# Mutating a nanobody against a bacterial DUF86 domain-containing protein

Target sequence: MSENSFLAKIDFILEMIENIELIVNRHKGIVETLEDIEGQMAVLMAISQIGETLKKLDDTLIEEYDLKEDKEGAYYTRNYIVHDYEGVDLGFIENILREYLPNLKNKILKIKSDF

Starting nanobody, numbered sequentially rather than by an antibody scheme: EVQLVESGGGLVQPGGSLRLSCAASGFTLESKYIIHWVRRAPGKGEELVARLFLGLKVTYYADSVKGRFTISADISKNTAYLQMNSLRVEDTAVYYCARGDMSDAGSGGRGPLDHWGQGTLVTVSS

All structures and effects described here come from computation, and none was measured in the laboratory.

## 1. L56Q and A105N

In the starting nanobody, our first template, Leu56 in CDR2 rests against target Gly73, Ala74 and Tyr100, and Ala105 in CDR3 against target His83. What do L56Q and A105N do?

Prediction: The pair is expected to reduce affinity greatly, and no reliable binding arrangement emerges. A polar amide may suit leucine's nonpolar patch poorly, though either mutation could be responsible.

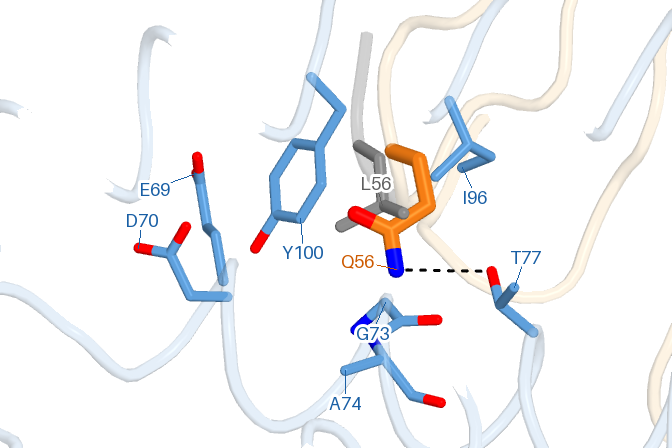
L56Q beside target Gly73, Ala74 and Tyr100, with the old side chain gray, the new one orange and target residues blue. Only one of the repeated predictions is pictured each time, with dashes for its possible hydrogen bonds; the text goes by what most predictions agree on, which may be fewer bonds.

## 2. E30D, M102F and P112Y

Binder Met102 in CDR3 lies against target Tyr76, Tyr80 and Phe92, while binder Glu30 (CDR1) and Pro112 (CDR3) have no lasting contacts. How do E30D, M102F and P112Y fare?

Prediction: They are predicted to be very helpful, and this mutant becomes the template. Phe102 keeps methionine's partners, Tyr112 meets target Tyr80 and hydrogen-bonds to target Asp89, and Asp30 remains unengaged. Binder Ile34 and Arg51 now reach target Phe92, although binder Thr59 loses its bonds to target Glu99. The new rings plausibly complement this aromatic surface, but their contributions cannot be separated.

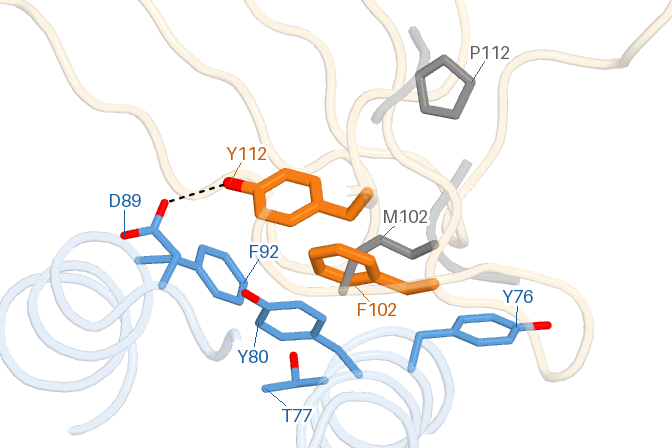
M102F and P112Y with target Tyr76, Tyr80, Asp89 and Phe92.

## 3. G109Y and Y112M

In CDR3, Gly109 grazes target Asp84 and Gly87, and Tyr112 engages target Tyr80 and Asp89. What follows from G109Y and Y112M?

Prediction: The mutations are expected to enhance affinity, and both enter the template. Met112 touches target Tyr80, Asp89 and now Phe92, while Tyr109 only brushes target His83 and Asp84. Extra nonpolar contact may outweigh target Asp89 losing both its hydrogen bond to tyrosine and its salt bridge to binder Arg51.

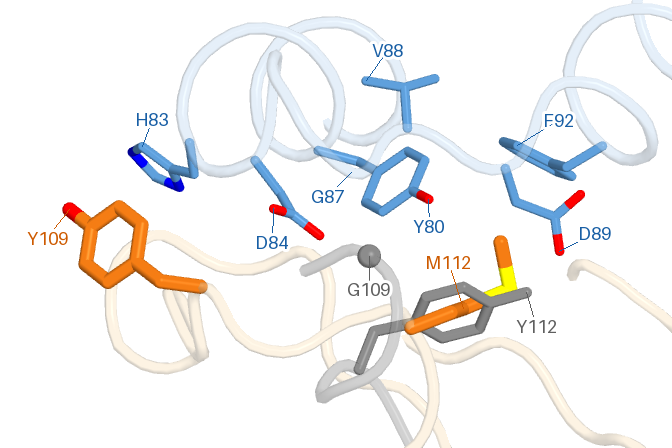
Y112M and G109Y with target Tyr80, His83, Asp84, Asp89 and Phe92.

## 4. V58A and F102L

Binder Val58 in CDR2 leans on target Asn95. Binder Phe102 contacts the three target aromatics and makes a backbone hydrogen bond to target Asn79. What happens with V58A and F102L?

Prediction: A large loss of affinity is expected, so the template stays. The mutant cannot be placed dependably on the target. Both side chains shrink, which may leave gaps in the interface.

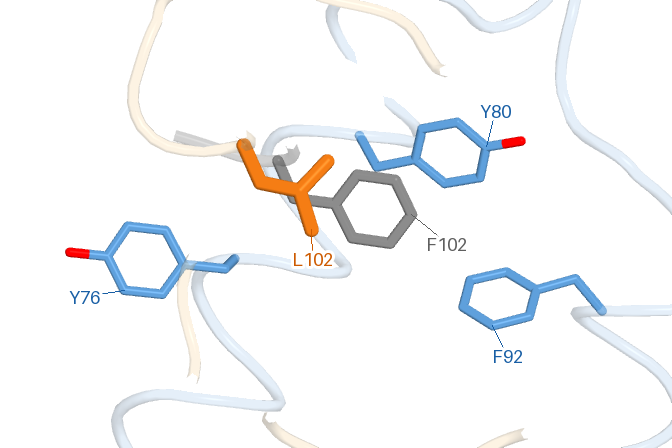
F102L among target Tyr76, Tyr80 and Phe92.

## 5. S107N, Y109E and M112F

Within CDR3, Ser107 contacts target His83, Tyr109 skims target His83 and Asp84, and Met112 spans target Tyr80, Asp89 and Phe92. What is the effect of S107N, Y109E and M112F?

Prediction: The set is predicted to be harmful and is dropped. Phe112 retains only target Tyr80, while Asn107 and Glu109 make glancing contacts. Phenylalanine may fit less well because it has neither methionine's flexibility nor tyrosine's hydroxyl.

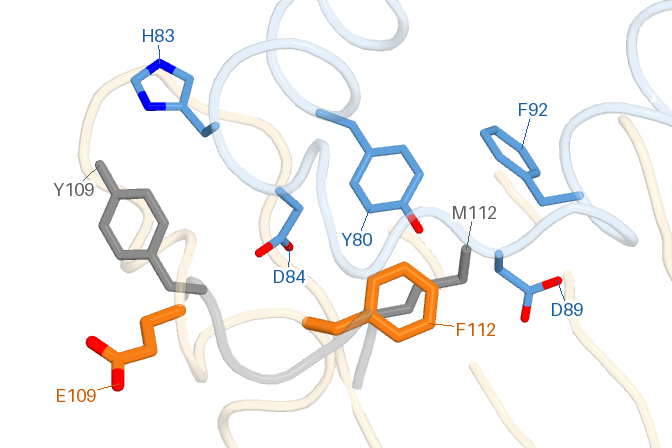
M112F and Y109E near target Tyr80, His83, Asp89 and Phe92.

## 6. K32I, G55A and S103Y

Binder Lys32 in CDR1 lies along target Tyr76. Gly55 in CDR2 lightly touches target Glu69 and Gly73, as Ser103 in CDR3 does target Tyr76 and Asn79. How do K32I, G55A and S103Y affect binding?

Prediction: They are expected to reduce affinity sharply and are not kept. No convincing complex results. Added bulk at two small residues close to the target could cause crowding.

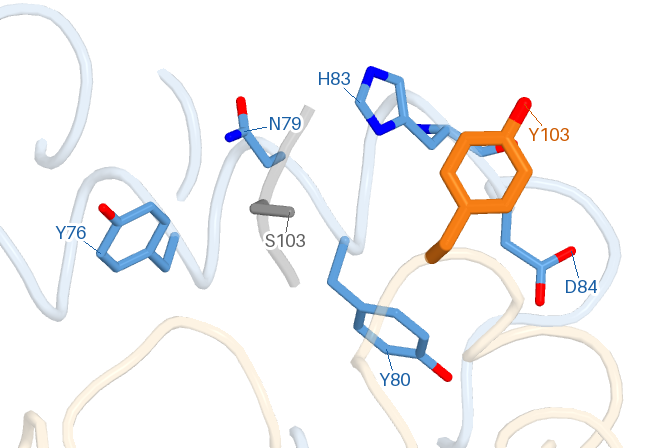
S103Y, overlaid on the template's pose, near target Tyr76, Asn79 and Tyr80.

## 7. S31I, T59L and S103T

Ser31 in CDR1 hydrogen-bonds to target Glu72, Thr59 in CDR2 has a backbone hydrogen bond to target Asn95, and binder Ser103 grazes target Tyr76 and Asn79. What comes of S31I, T59L and S103T?

Prediction: This combination is predicted to be very harmful, leaving the template unchanged. Ile31 presses on target Glu72 and Tyr76 without the hydrogen bond, Leu59 scarcely reaches the target, and Thr103 has no stable partner. Binder Phe102 and Asp104 lose their bonds to target Asn79. These polar losses probably outweigh binder Arg51 regaining its links to target Asp89 and Asn95.

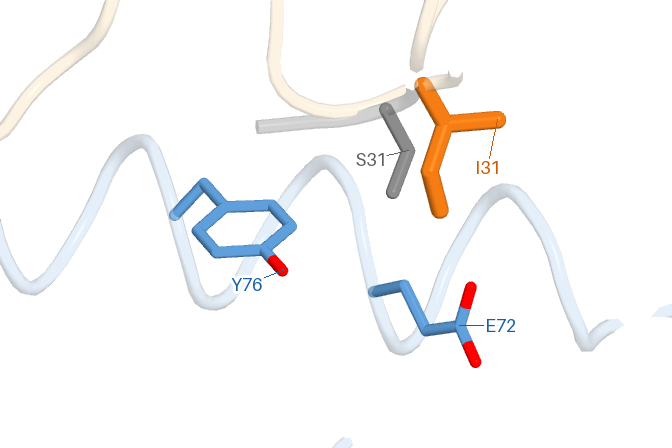
S31I next to target Glu72 and Tyr76.

## 8. K32R and L56F

Binder Lys32 touches target Tyr76, and binder Leu56 sits over target Gly73, Ala74 and Tyr100. What do K32R and L56F bring?

Prediction: Affinity is expected to fall steeply, and the mutant is set aside. Its position on the target is uncertain. The mutations preserve charge and hydrophobic character respectively, so size or shape is the likelier problem.

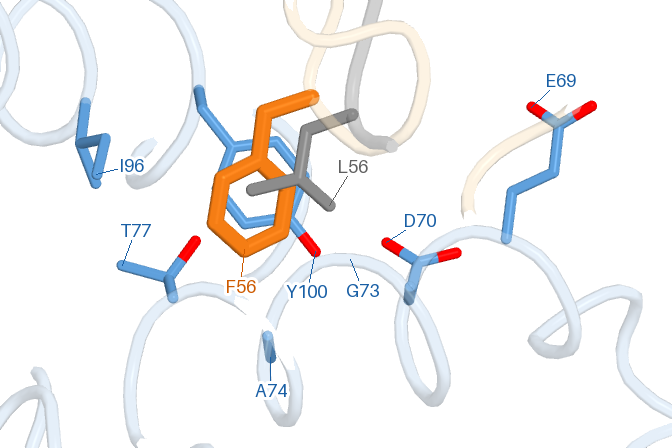
L56F facing target Gly73, Ala74 and Tyr100.

## 9. K57R, D104P and Y109H

Lys57 in CDR2 contacts target Glu69. In CDR3, Asp104 hydrogen-bonds to target Asn79, and Tyr109 brushes target His83 and Asp84. How does a mutant with K57R, D104P and Y109H compare?

Prediction: These mutations are predicted to be strongly harmful and are discarded. No clear binding mode appears. Proline cannot reproduce aspartate's hydrogen bonding and may distort the loop, though the other mutations could contribute.

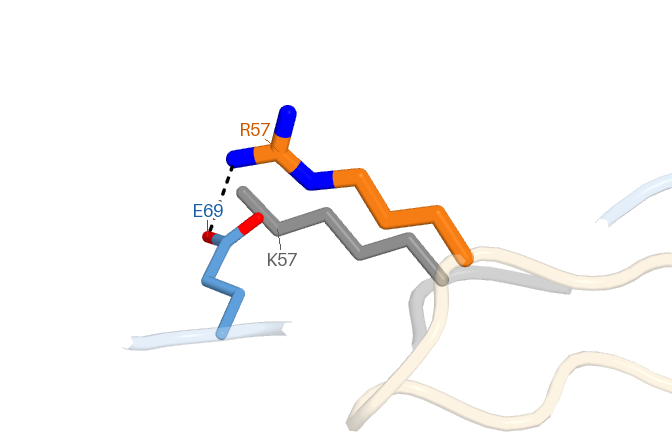
K57R beside target Glu69.

## 10. L56E and V58A

Binder Leu56 covers target Gly73, Ala74 and Tyr100, while binder Val58 meets target Asn95. What results from L56E and V58A?

Prediction: The template stands, because the pair is expected to reduce affinity greatly. There is no trustworthy complex to inspect, but burying a charge near the acidic target residues Glu69 and Asp70 would probably be costly.

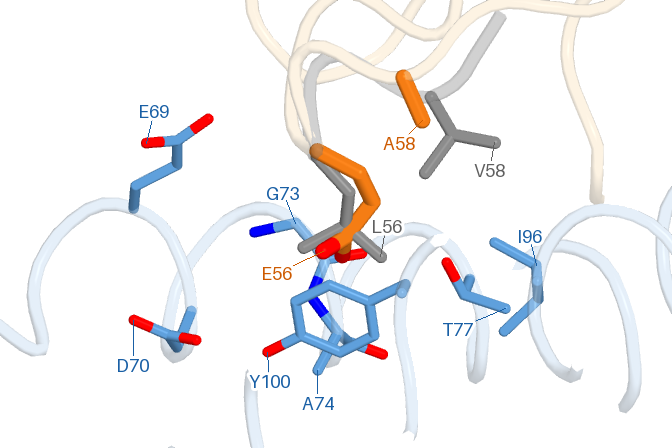
L56E and V58A, superimposed on the template's pose, with target Glu69, Asp70, Gly73 and Tyr100.

## 11. V58T, D104G and Y109F

Binder Val58 rests on target Asn95, binder Asp104 bonds to target Asn79, and binder Tyr109 skims target His83 and Asp84. What changes with V58T, D104G and Y109F?

Prediction: Much lower affinity is expected, and none of the three is retained. Thr58 contacts target Asn95 and Ile96, Gly104 just reaches target Asp84, and Phe109 finds no steady partner. Target Asn79 loses its bonds to binder positions 102 and 104, as in mutant 7, suggesting that it helps anchor CDR3.

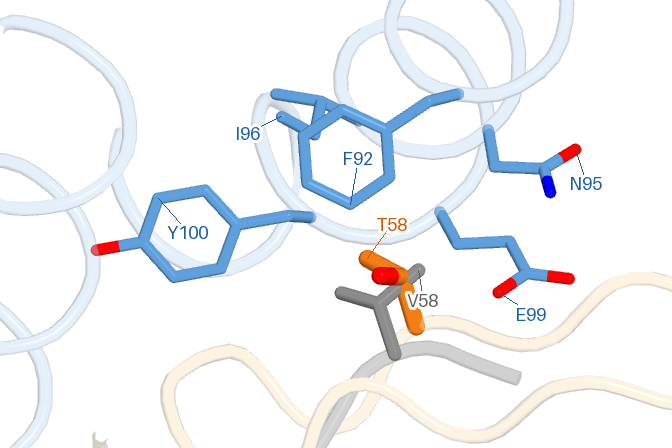
V58T near target Asn95, Ile96 and Glu99.

## 12. K32L, K57R and V58S

Binder Lys32, Lys57 and Val58 contact target Tyr76, Glu69 and Asn95, respectively. How do K32L, K57R and V58S perform?

Prediction: Together they are predicted to be very harmful, so the template holds. The mutant finds no well-defined placement. Serine gives up valine's nonpolar surface, which is one possible cause among three simultaneous changes.

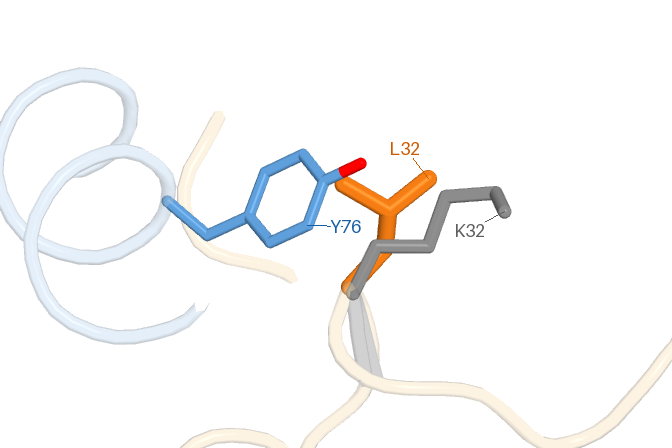
K32L, placed in the template's pose, beside target Tyr76.

## 13. V58K and M112Y

Binder Val58 adjoins target Asn95, and binder Met112 lies across target Tyr80, Asp89 and Phe92. What should we expect of V58K and M112Y?

Prediction: The two are expected to reduce affinity severely and are not adopted. The binding geometry is unresolved. Since Tyr112 was accommodated in mutant 2, suspicion falls on the long, charged Lys58.

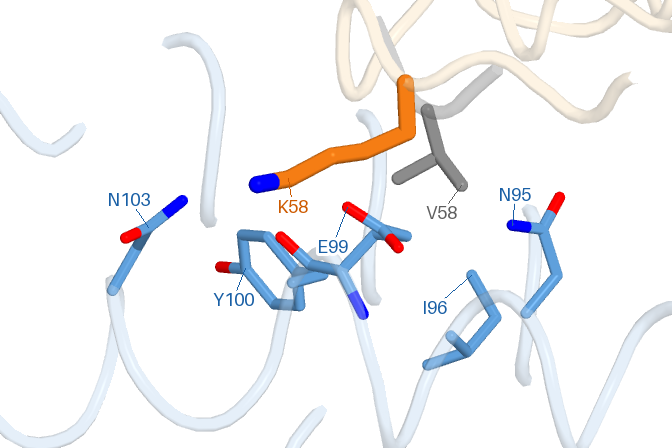
V58K, overlaid on the template's pose, with target Asn95, Ile96 and Glu99.

## 14. S31F, V58F and F102W

Binder Ser31 bonds to target Glu72, binder Val58 touches target Asn95, and binder Phe102 sits among target Tyr76, Tyr80 and Phe92. Where do S31F, V58F and F102W lead?

Prediction: They are predicted to be highly harmful and go no further. No dependable complex is obtained. All three side chains grow, perhaps beyond the available room.

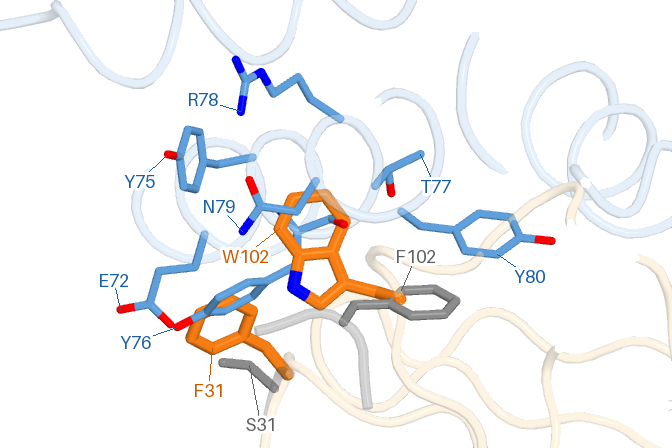
F102W and S31F, superimposed on the template's pose, near target Glu72, Tyr76 and Tyr80.

## 15. F102Y and S107R

Binder Phe102 contacts the target's aromatic cluster, and binder Ser107 rests against target His83. What do F102Y and S107R do?

Prediction: A large drop in affinity is expected, and the template is kept. The mutant has no clear docking position. Tyrosine's hydroxyl may lack a partner where phenylalanine fits, or arginine may be too bulky beside target His83.

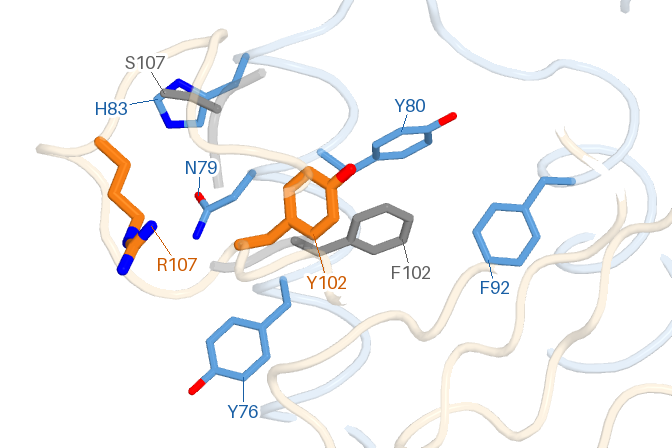
F102Y and S107R with target Tyr76, Tyr80, His83 and Phe92.

## 16. Y109G, G111D and M112Y

In CDR3, Tyr109 grazes target His83 and Asp84, Gly111 makes a backbone hydrogen bond to target Asp84, and Met112 touches target Tyr80, Asp89 and Phe92. How do Y109G, G111D and M112Y fare?

Prediction: They are expected to enhance affinity, making this mutant the template. Tyr112 again contacts target Tyr80 and hydrogen-bonds to target Asp89. Gly109 gains a backbone hydrogen bond to target Tyr80, and the backbones of binder Arg110 and target Gly87 bond together.

Two mutations are reversions, so only G111D separates this design from mutant 2. Asp111 has no persistent target contact to explain the gain; it may act indirectly by shaping the loop.

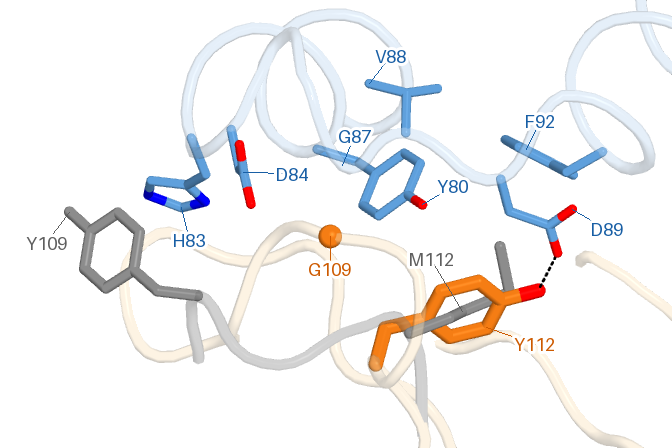
M112Y and Y109G with target Tyr80, Gly87, Asp89 and Phe92.

## 17. Y33N, F102M and G109P

Tyr33 in CDR1 has no regular target partner, binder Phe102 meets target Tyr76, Tyr80 and Phe92, and binder Gly109 has a backbone bond to target Tyr80. What follows from Y33N, F102M and G109P?

Prediction: The trio is predicted to be very harmful and is dropped. Asn33 stays unengaged, Met102 keeps the same partners, and Pro109 lies against target Tyr80 and Phe92. The backbone bonds of binder positions 109 and 110 vanish, and binder Ile34 and Arg51 leave target Phe92. Proline may reshape the loop, and methionine may fill the aromatic site less well.

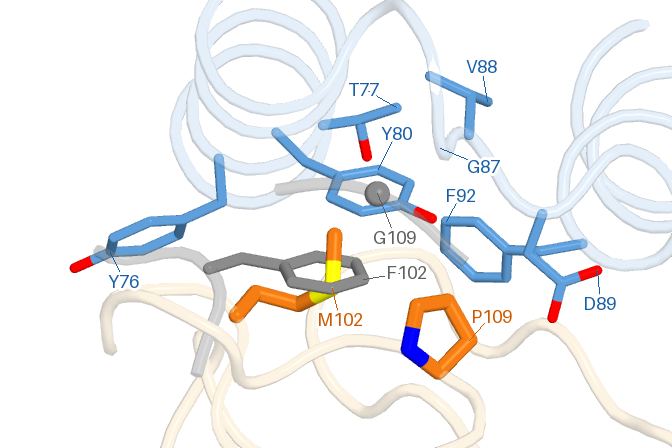
F102M and G109P among target Tyr76, Tyr80, Gly87 and Phe92.

## 18. G106V and G108L

In CDR3, Gly106 lightly touches target His83, and Gly108 brushes target Tyr80, His83 and Asp84. What is the effect of G106V and G108L?

Prediction: They are expected to reduce affinity, so the template remains. Leu108 settles against target Tyr80, Asp89 and Phe92, while Val106 grazes target Tyr80 and Asp84. Binder Thr59 gains bonds to target Glu99, but binder Asp104 and Gly109 lose theirs to target Asn79 and Tyr80. The added packing seems to come at the cost of the loop's polar anchors.

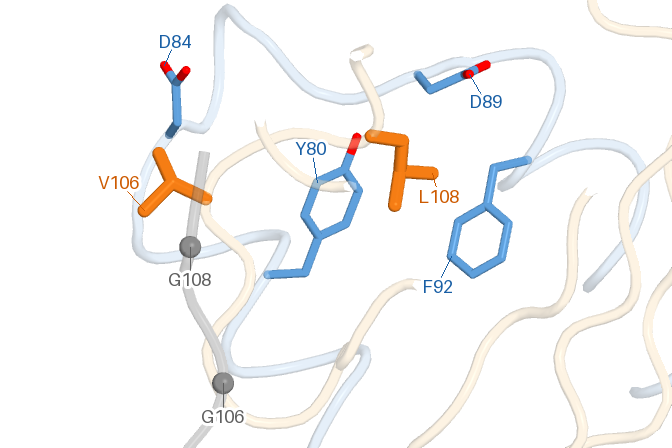
G108L and G106V, with the template laid onto the mutant's pose, near target Tyr80, Asp84, Asp89 and Phe92.

## What the predictions favor

Mutant 16 is the best design overall, with a confidently modelled interface and much higher expected affinity than the start. It carries E30D, M102F, G111D and P112Y.

Final sequence: EVQLVESGGGLVQPGGSLRLSCAASGFTLDSKYIIHWVRRAPGKGEELVARLFLGLKVTYYADSVKGRFTISADISKNTAYLQMNSLRVEDTAVYYCARGDFSDAGSGGRDYLDHWGQGTLVTVSS

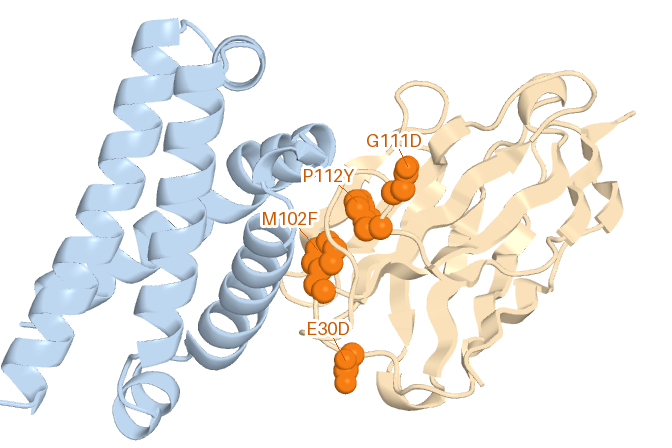
The whole final complex, with the target pale blue, the binder pale orange and side chains that differ from the start as orange spheres.

The predictions favor a binder that covers target Tyr76, Tyr80 and Phe92, using phenylalanine at binder position 102 with support from binder Lys32, Ile34, Arg51 and Phe53. Binder position 112 suits tyrosine, which hydrogen-bonds to target Asp89, or flexible methionine. In CDR2, medium-sized nonpolar side chains are preferred: Leu56 against target Gly73, Ala74 and Tyr100, and Val58 against target Asn95. Every mutant altering either was predicted to be far worse, though each carried other mutations too.

Around this core, the favored polar links join binder Ser31 to target Glu72, binder Lys57 to target Glu69, binder Arg51 and Thr59 to target Asn95, and binder Asp104 to target Asn79. CDR3 does best with Asp111 and with backbone bonds from Gly109 and Arg110.

Because mutations came in groups, the cautions are inferences. The predictions argue against charge, polarity or size changes at binder positions 56 and 58, against replacing binder Phe102, and against CDR3 prolines or added bulk that cost the loop its hydrogen bonds.